The target is a heme-binding protein from Erwinia.

Target sequence: MSGYNAVVSSQPEGWSDKTVASQIQPSRSFKLADALLLGQFVREHAAEFGVPVVFSMVDAQGTQRHFFSMDHAMLISHQLAYQKAWTAASLRMTTEKLGQQVQPDMELAGLQYTPGICCIGGGLPFWSGGQLLGAVGVSGGRVYQDIAIARFALAQFSRTRYPLEYSHHYKELACIQAQRG

Starting binder sequence: SEEERLKRFLRRFRRELLEQFRARAPGSPAVDAFVRKIQSVINSNKSPRELAEDAVAFIDEKDEILAALQ

In silico complex, binder last:
Amino acid sequence: MSGYNAVVSSQPEGWSDKTVASQIQPSRSFKLADALLLGQFVREHAAEFGVPVVFSMVDAQGTQRHFFSMDHAMLISHQLAYQKAWTAASLRMTTEKLGQQVQPDMELAGLQYTPGICCIGGGLPFWSGGQLLGAVGVSGGRVYQDIAIARFALAQFSRTRYPLEYSHHYKELACIQAQRG
Amino acid sequence: SEEERLKRFLRRFRRELLEQFRARAPGSPAVDAFVRKIQSVINSNKSPRELAEDAVAFIDEKDEILAALQ
């Protein structure tokens, strides 16, 4: 359940002063066309690896914006691609990094048993201008291939469409580790 | 082969990185060191898995360098 800020509904004059509104920089919106282009890059890189994959892309609210299954992709990969994308967007970390954080001696070990969470690499969130745009999930090859296909596609998108960032600017994991102490 | 494809990707990545940084950070020791690191991997006998993992890590490192130049 995502929290909705109240700025839109309850503050016509006091909080949405025309001067203040005009100073707010518009955030980048990840369009359907962008999701389709990213999917095309994933397909192309998967073909270079010789690996049939399933691709899912979810936006920052967790809504799936695009999905495809290459011919001969495994059945399980249909669920895993979506779960990887959703997990990465929800936690704002790669599912590879999450996999490291759910090891038996780590504070988050129990998270891997939460329904809908996938701790297998191949889920990658991405940002533009510091704002989360969503996440991609790739499943079908070896884990390193899934990760590389997704990361190469994101890098290609960043070169051809508009710049992306691939890591969170905040140190959320460091905060968790400091609490463990 | 997967190795040849990954090394071709790394060579393209290195070339594009140098073009991107030429105007923004001419003569930067950090960029020079990064380029040498990429070349070392290209010249290596690493496995396809290792090459792919290195390529992914280099993409991340480029983002860190770009952020530091702001």

All structures and binding effects described here are computed predictions, not experimental measurements.

The binder variant p.Phe9His+p.Arg49Tyr scores below the starting design, which remains the reference, the best design so far. In binder helix 1, Phe9 rests against target Phe152; histidine keeps that contact and adds target Glu48. In helix 3, Tyr49 lies against target Tyr144, as arginine did. With these partners retained, the cost may lie in the more polar ring at 9 or the lost charge at 49.

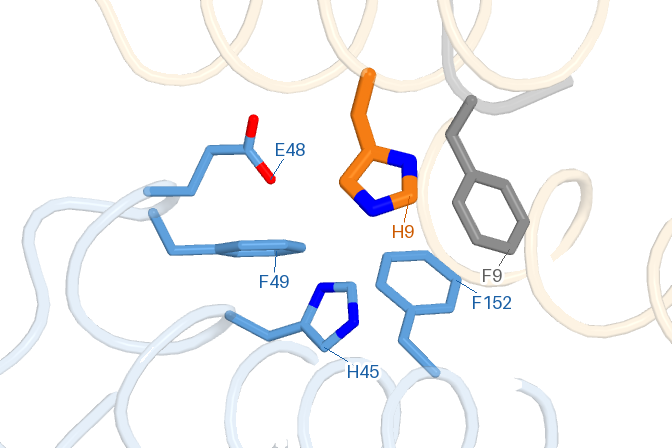
The binder's p.Phe9His is shown with target His45, Glu48, Phe49 and Phe152, with the old side chain gray, the new one orange and target residues blue. Each close-up shows one of several predicted models, with close polar atoms joined by dashes; the text counts only contacts that most of the models share.

With p.Phe9Asn+p.Arg49Leu, computed binding goes down sharply, and the model cannot place the binder reliably. Small, polar asparagine is probably a poor cover for target Phe152, while leucine lacks the charged, flat tip that arginine can lay against target Tyr144.

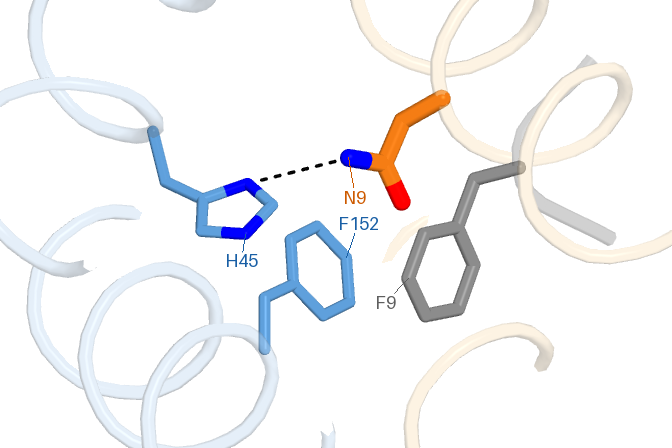
The binder's p.Phe9Asn is shown with target His45 and Phe152.

The pair p.Arg49Asp+p.Val56Thr comes out far behind in the prediction, with no dependable binding geometry. Aspartate shortens the side chain facing target Tyr144 and reverses its charge. Threonine resembles valine in shape, but puts a hydroxyl where binder Val56, in helix 3, meets target Ala148 and Arg151. Either could be costly.

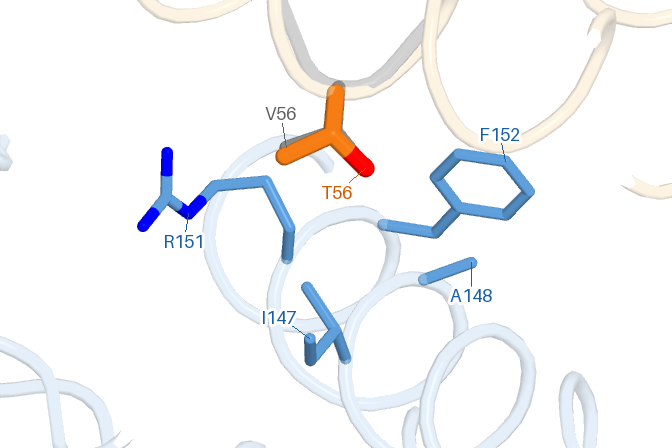
The binder's p.Val56Thr is overlaid on the earlier pose, beside target Ile147, Ala148, Arg151 and Phe152.

The variant p.Glu16Thr+p.Arg49Phe scores far below the reference, and its placement is uncertain. Binder Glu16, in helix 1, forms a salt bridge with target Arg159 that neutral threonine cannot make. Each loss so far also removes binder Arg49, which suggests that arginine is useful there, although a second mutation always clouds the comparison.

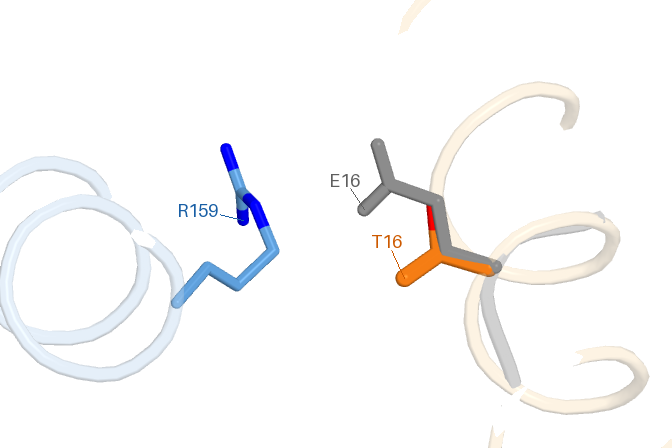
The binder's p.Glu16Thr is overlaid on the earlier pose, beside target Arg159.

The single mutation p.Ile59Leu raises computed binding and is carried into the new reference. Both side chains sit in binder helix 3 against target Arg151, Phe152 and Ala155, so the list of contacts does not explain the gain. Leucine branches farther from the backbone and generally suits helices better, which may let it settle more comfortably on this patch.

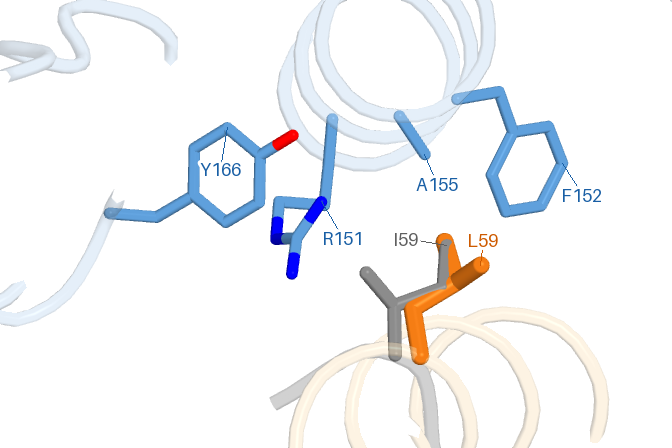
The binder's p.Ile59Leu is shown with target Arg151, Phe152, Ala155 and Tyr166.

For p.Ala55Phe+p.Asp63Glu, the prediction is about level with the reference, and neither mutation is kept. In binder helix 3, Phe55 touches target Phe152 as alanine did, while binder Phe9 moves from that ring to target Glu48. Glu63 lies against target Tyr166, giving up the salt bridge that Asp63 makes with target Arg151. The contacts seem to be traded without net benefit.

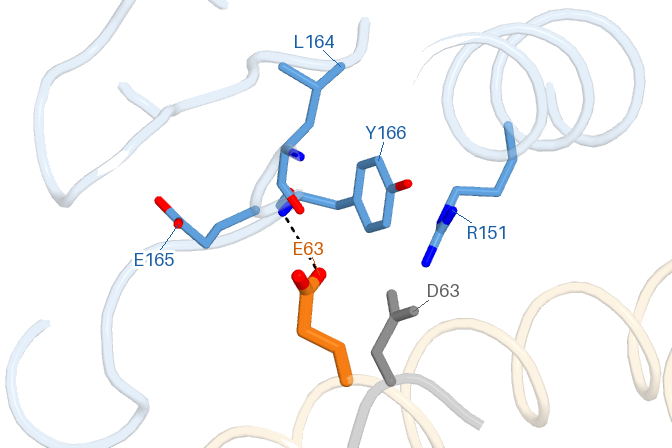
The binder's p.Asp63Glu is shown with target Arg151, Leu164, Glu165 and Tyr166.

With p.Leu59Glu, computed binding falls steeply. Glutamate keeps the contact with target Ala155 but leaves Arg151 and Phe152, pairing with target Arg159 instead. Binder Glu64 also gains a salt bridge to target Lys171. Because this mutation stands alone, the inference is fairly direct: new charge pairs do not make up for hydrophobic packing at position 59.

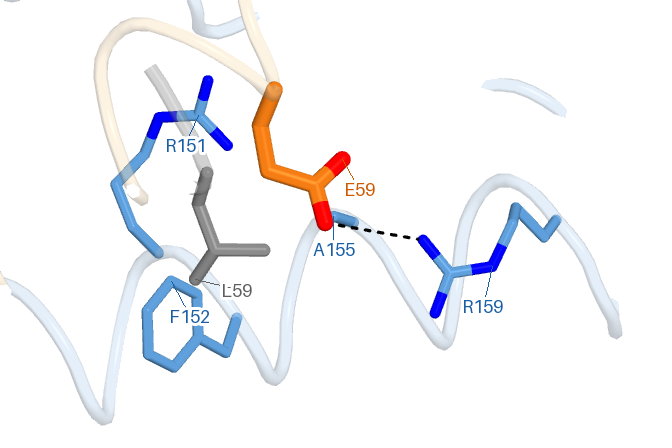
The binder's p.Leu59Glu is shown with target Arg151, Phe152, Ala155 and Arg159.

The variant p.Glu2Thr+p.Pro48Trp ends up far behind in the prediction. Binder Glu2, in helix 1, lies against target Tyr144 and hydrogen-bonds to it and to Gln145; threonine only grazes target Phe49. In helix 3, where Pro48 just brushes target Tyr144, tryptophan covers target Phe49, Tyr144 and Gln145, but binder Ala52 loses its contact with Tyr144. The bulky ring may be intruding where a polar anchor served better.

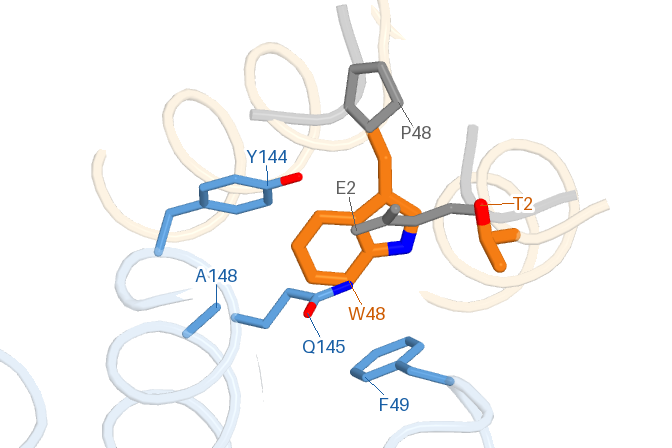
The binder's p.Glu2Thr+p.Pro48Trp is shown with target Phe49, Tyr144, Gln145 and Ala148.

For p.Glu2Arg+p.Leu59Ile, computed binding goes down heavily, and no trustworthy pose emerges. Restoring isoleucine undoes the earlier gain beside target Phe152, but the starting design docked with that residue. This casts suspicion on arginine, which cannot accept hydrogen bonds from target Tyr144 and Gln145 as glutamate can.

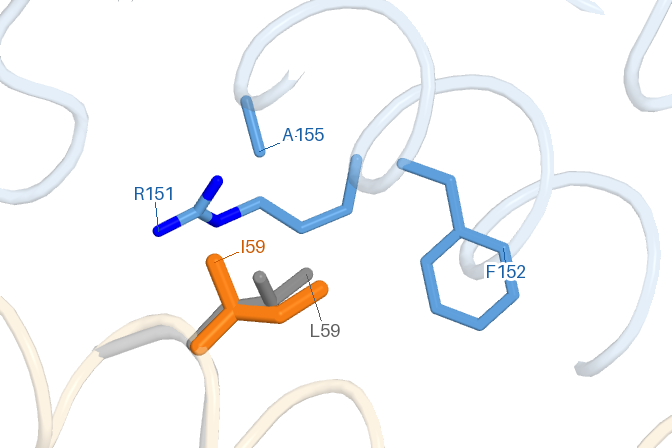
The binder's p.Leu59Ile is overlaid on the earlier pose, beside target Arg151, Phe152 and Ala155.

The pair p.Phe13Gln+p.Pro48Gly scores above the reference, and both mutations are carried forward. Binder Phe13, in helix 1, has no consistent target partner, and glutamine only grazes target Arg159. Gly48 skims target Tyr144 just as proline did. Such faint contacts do not account for the gain, which may come from a subtle adjustment of the binder's helices.

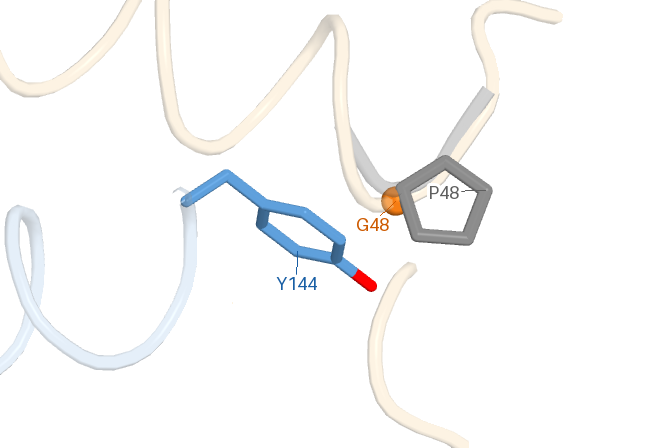
The binder's p.Pro48Gly is shown with target Tyr144.

The variant p.Glu2Gly+p.Ala52Gln falls far below the reference in the prediction, leaving the binder without a well-defined position. Glycine removes the side chain that hydrogen-bonds to target Tyr144 and Gln145 and touches target Phe49. Binder Ala52, in helix 3, also lies against Tyr144, where glutamine may be too large. Both mutations disturb the same site, so their effects cannot be separated.

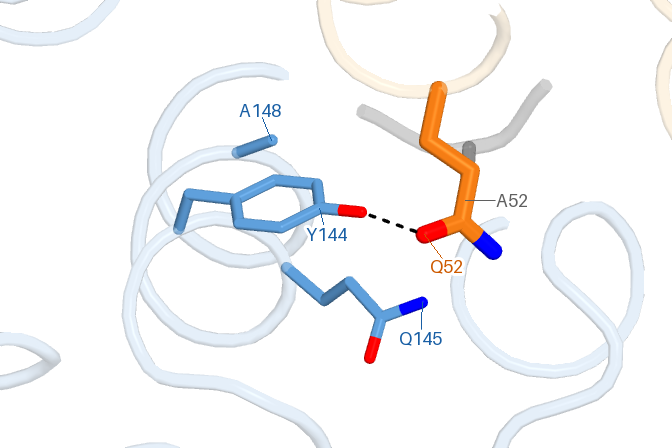
The binder's p.Ala52Gln is shown with target Tyr144, Gln145 and Ala148.

With p.Phe9Ile+p.Lys62His, computed binding goes up, and this variant becomes the reference. Where binder Phe9 met target Phe152, isoleucine reaches Glu48 and Phe49 as well. In helix 3, Lys62 had no lasting target contact, whereas histidine leans on target Arg159 and hydrogen-bonds to it. The binder also shifts: its Arg12 pairs with target Glu48, its Gln13 meets target Phe152, and its Arg5 moves from target Glu48 to Gly50. Meanwhile, binder Glu2 leaves target Phe49 and binder Leu6 leaves target Phe152. The gain plausibly reflects this whole rearrangement and cannot be assigned to either mutation.

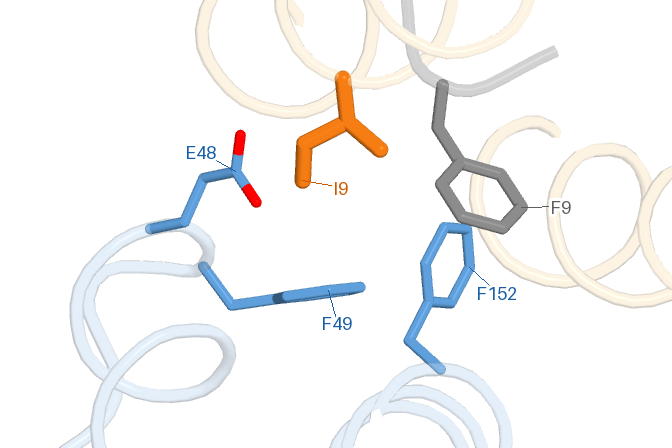
The binder's p.Phe9Ile is shown with target Glu48, Phe49 and Phe152.

The combination p.Ala55Met+p.Val56Tyr comes out far behind in the prediction. Met55 keeps alanine's contact with target Phe152. Tyr56 stays on target Arg151 but exchanges Ala148 for Ile147, and binder Glu2 gains a salt bridge with target Arg142. Since a large residue at 55 was tolerated in an earlier pairing, the likelier problem is a tyrosine too bulky for valine's place.

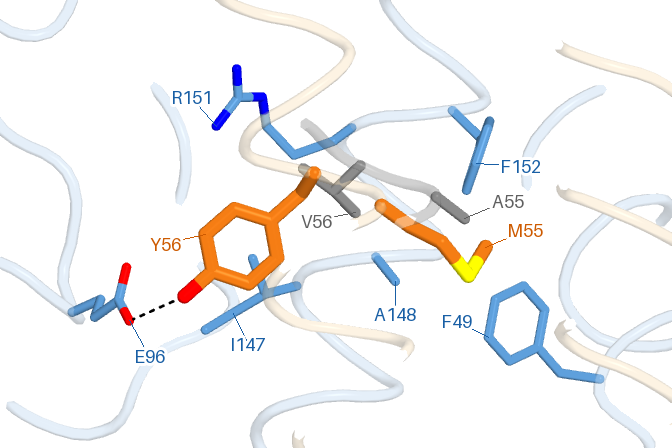
The binder's p.Ala55Met+p.Val56Tyr is shown with target Phe49, Glu96, Ile147, Ala148, Arg151 and Phe152.

The variant p.Glu2Arg+p.Asp63Leu scores far below the reference, and the binder changes position. Arg2 still hydrogen-bonds to target Tyr144, but loses Gln145 and brings a positive charge close to target Arg142. Binder Asp63 pairs with target Arg159 in the reference; leucine gives that up and rests on target Tyr166. Both mutations remove an acid near a target arginine, so poorer charge matching is a plausible cause.

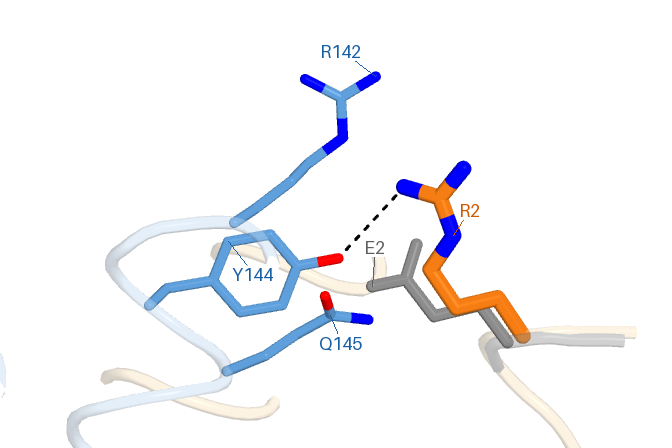
The binder's p.Glu2Arg is shown with target Arg142, Tyr144 and Gln145, with the old binder overlaid on the new pose.

With p.Glu2Asp+p.Asp60Met, computed binding drops a long way, and the docking becomes unreliable. Aspartate keeps the charge at binder position 2 but may be too short to reach target Tyr144 and Gln145. Methionine cannot make the salt bridge that binder Asp60, in helix 3, forms with target Arg151. Either loss could be responsible.

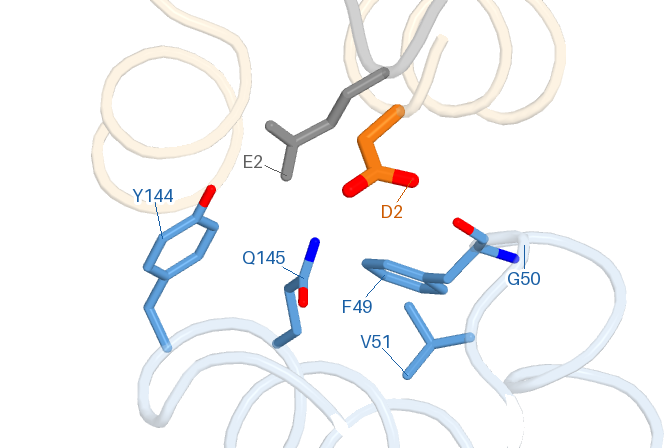
The binder's p.Glu2Asp is overlaid on the earlier pose, beside target Phe49, Gly50, Val51, Tyr144 and Gln145.

The pair p.Ile9Phe+p.Ala52Thr lands far behind in the prediction. Phe9 retains target Phe152 but loses Glu48 and Phe49, while Thr52 adds target Phe49 to alanine's contact with Tyr144. Binder Arg5 leaves target Gly50 and binder Gln13 leaves target Phe152, partly undoing the earlier rearrangement. New contacts, including binder Val56 with target Phe152 and binder Asp63 with target Arg151, apparently do not compensate. Crowding at 52 may also contribute.

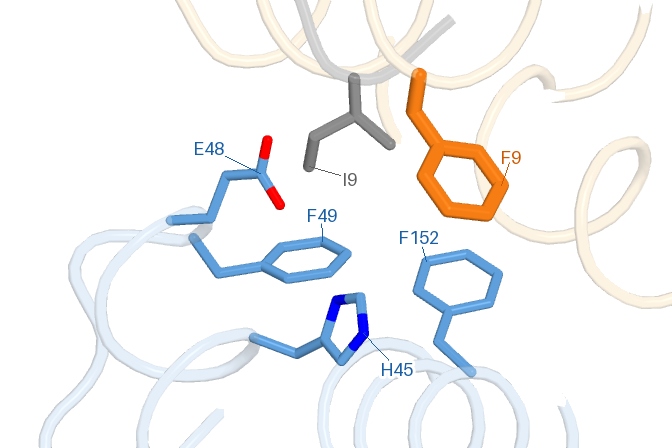
The binder's p.Ile9Phe is shown with target His45, Glu48, Phe49 and Phe152.

The best design overall therefore carries p.Phe9Ile+p.Phe13Gln+p.Pro48Gly+p.Ile59Leu+p.Lys62His. It scores far above the starting design, and its interface is predicted with confidence.

Final binder sequence: SEEERLKRILRRQRRELLEQFRARAPGSPAVDAFVRKIQSVINSNKSGRELAEDAVAFLDEHDEILAALQ

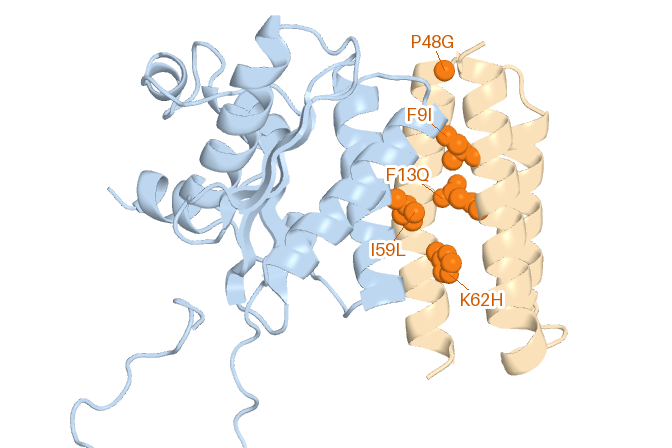
The whole final complex is shown with the target pale blue, the binder pale orange and the side chains that differ from the start as orange spheres.

The predictions favor a binder whose helices 1 and 3 cover target Phe49, Ala148, Phe152 and Ala155 with modestly sized hydrophobic side chains: Leu6, Ile9, Ala55, Val56 and Leu59. The clearest evidence is at binder position 59, where leucine beats isoleucine and glutamate does much worse. Around target Tyr144, they favor binder Glu2, which also hydrogen-bonds to target Gln145, together with Arg49 and small residues at 48 and 52. The remaining polar contacts match the target's charges: binder Arg12 with target Glu48, binder Asp60 with target Arg151, and binder His62 and Asp63 with target Arg159.

The predictions argue against charge at binder position 59, replacing Glu2 or Arg49, adding bulk at 48, 52 or 56, and exchanging the acids at 60 and 63 for hydrophobic residues. Apart from position 59, these preferences rest on paired mutations and are less certain. Added contacts alone are a poor guide, as predicted binding to this target tends to suffer when they displace close packing or a well-placed polar partner.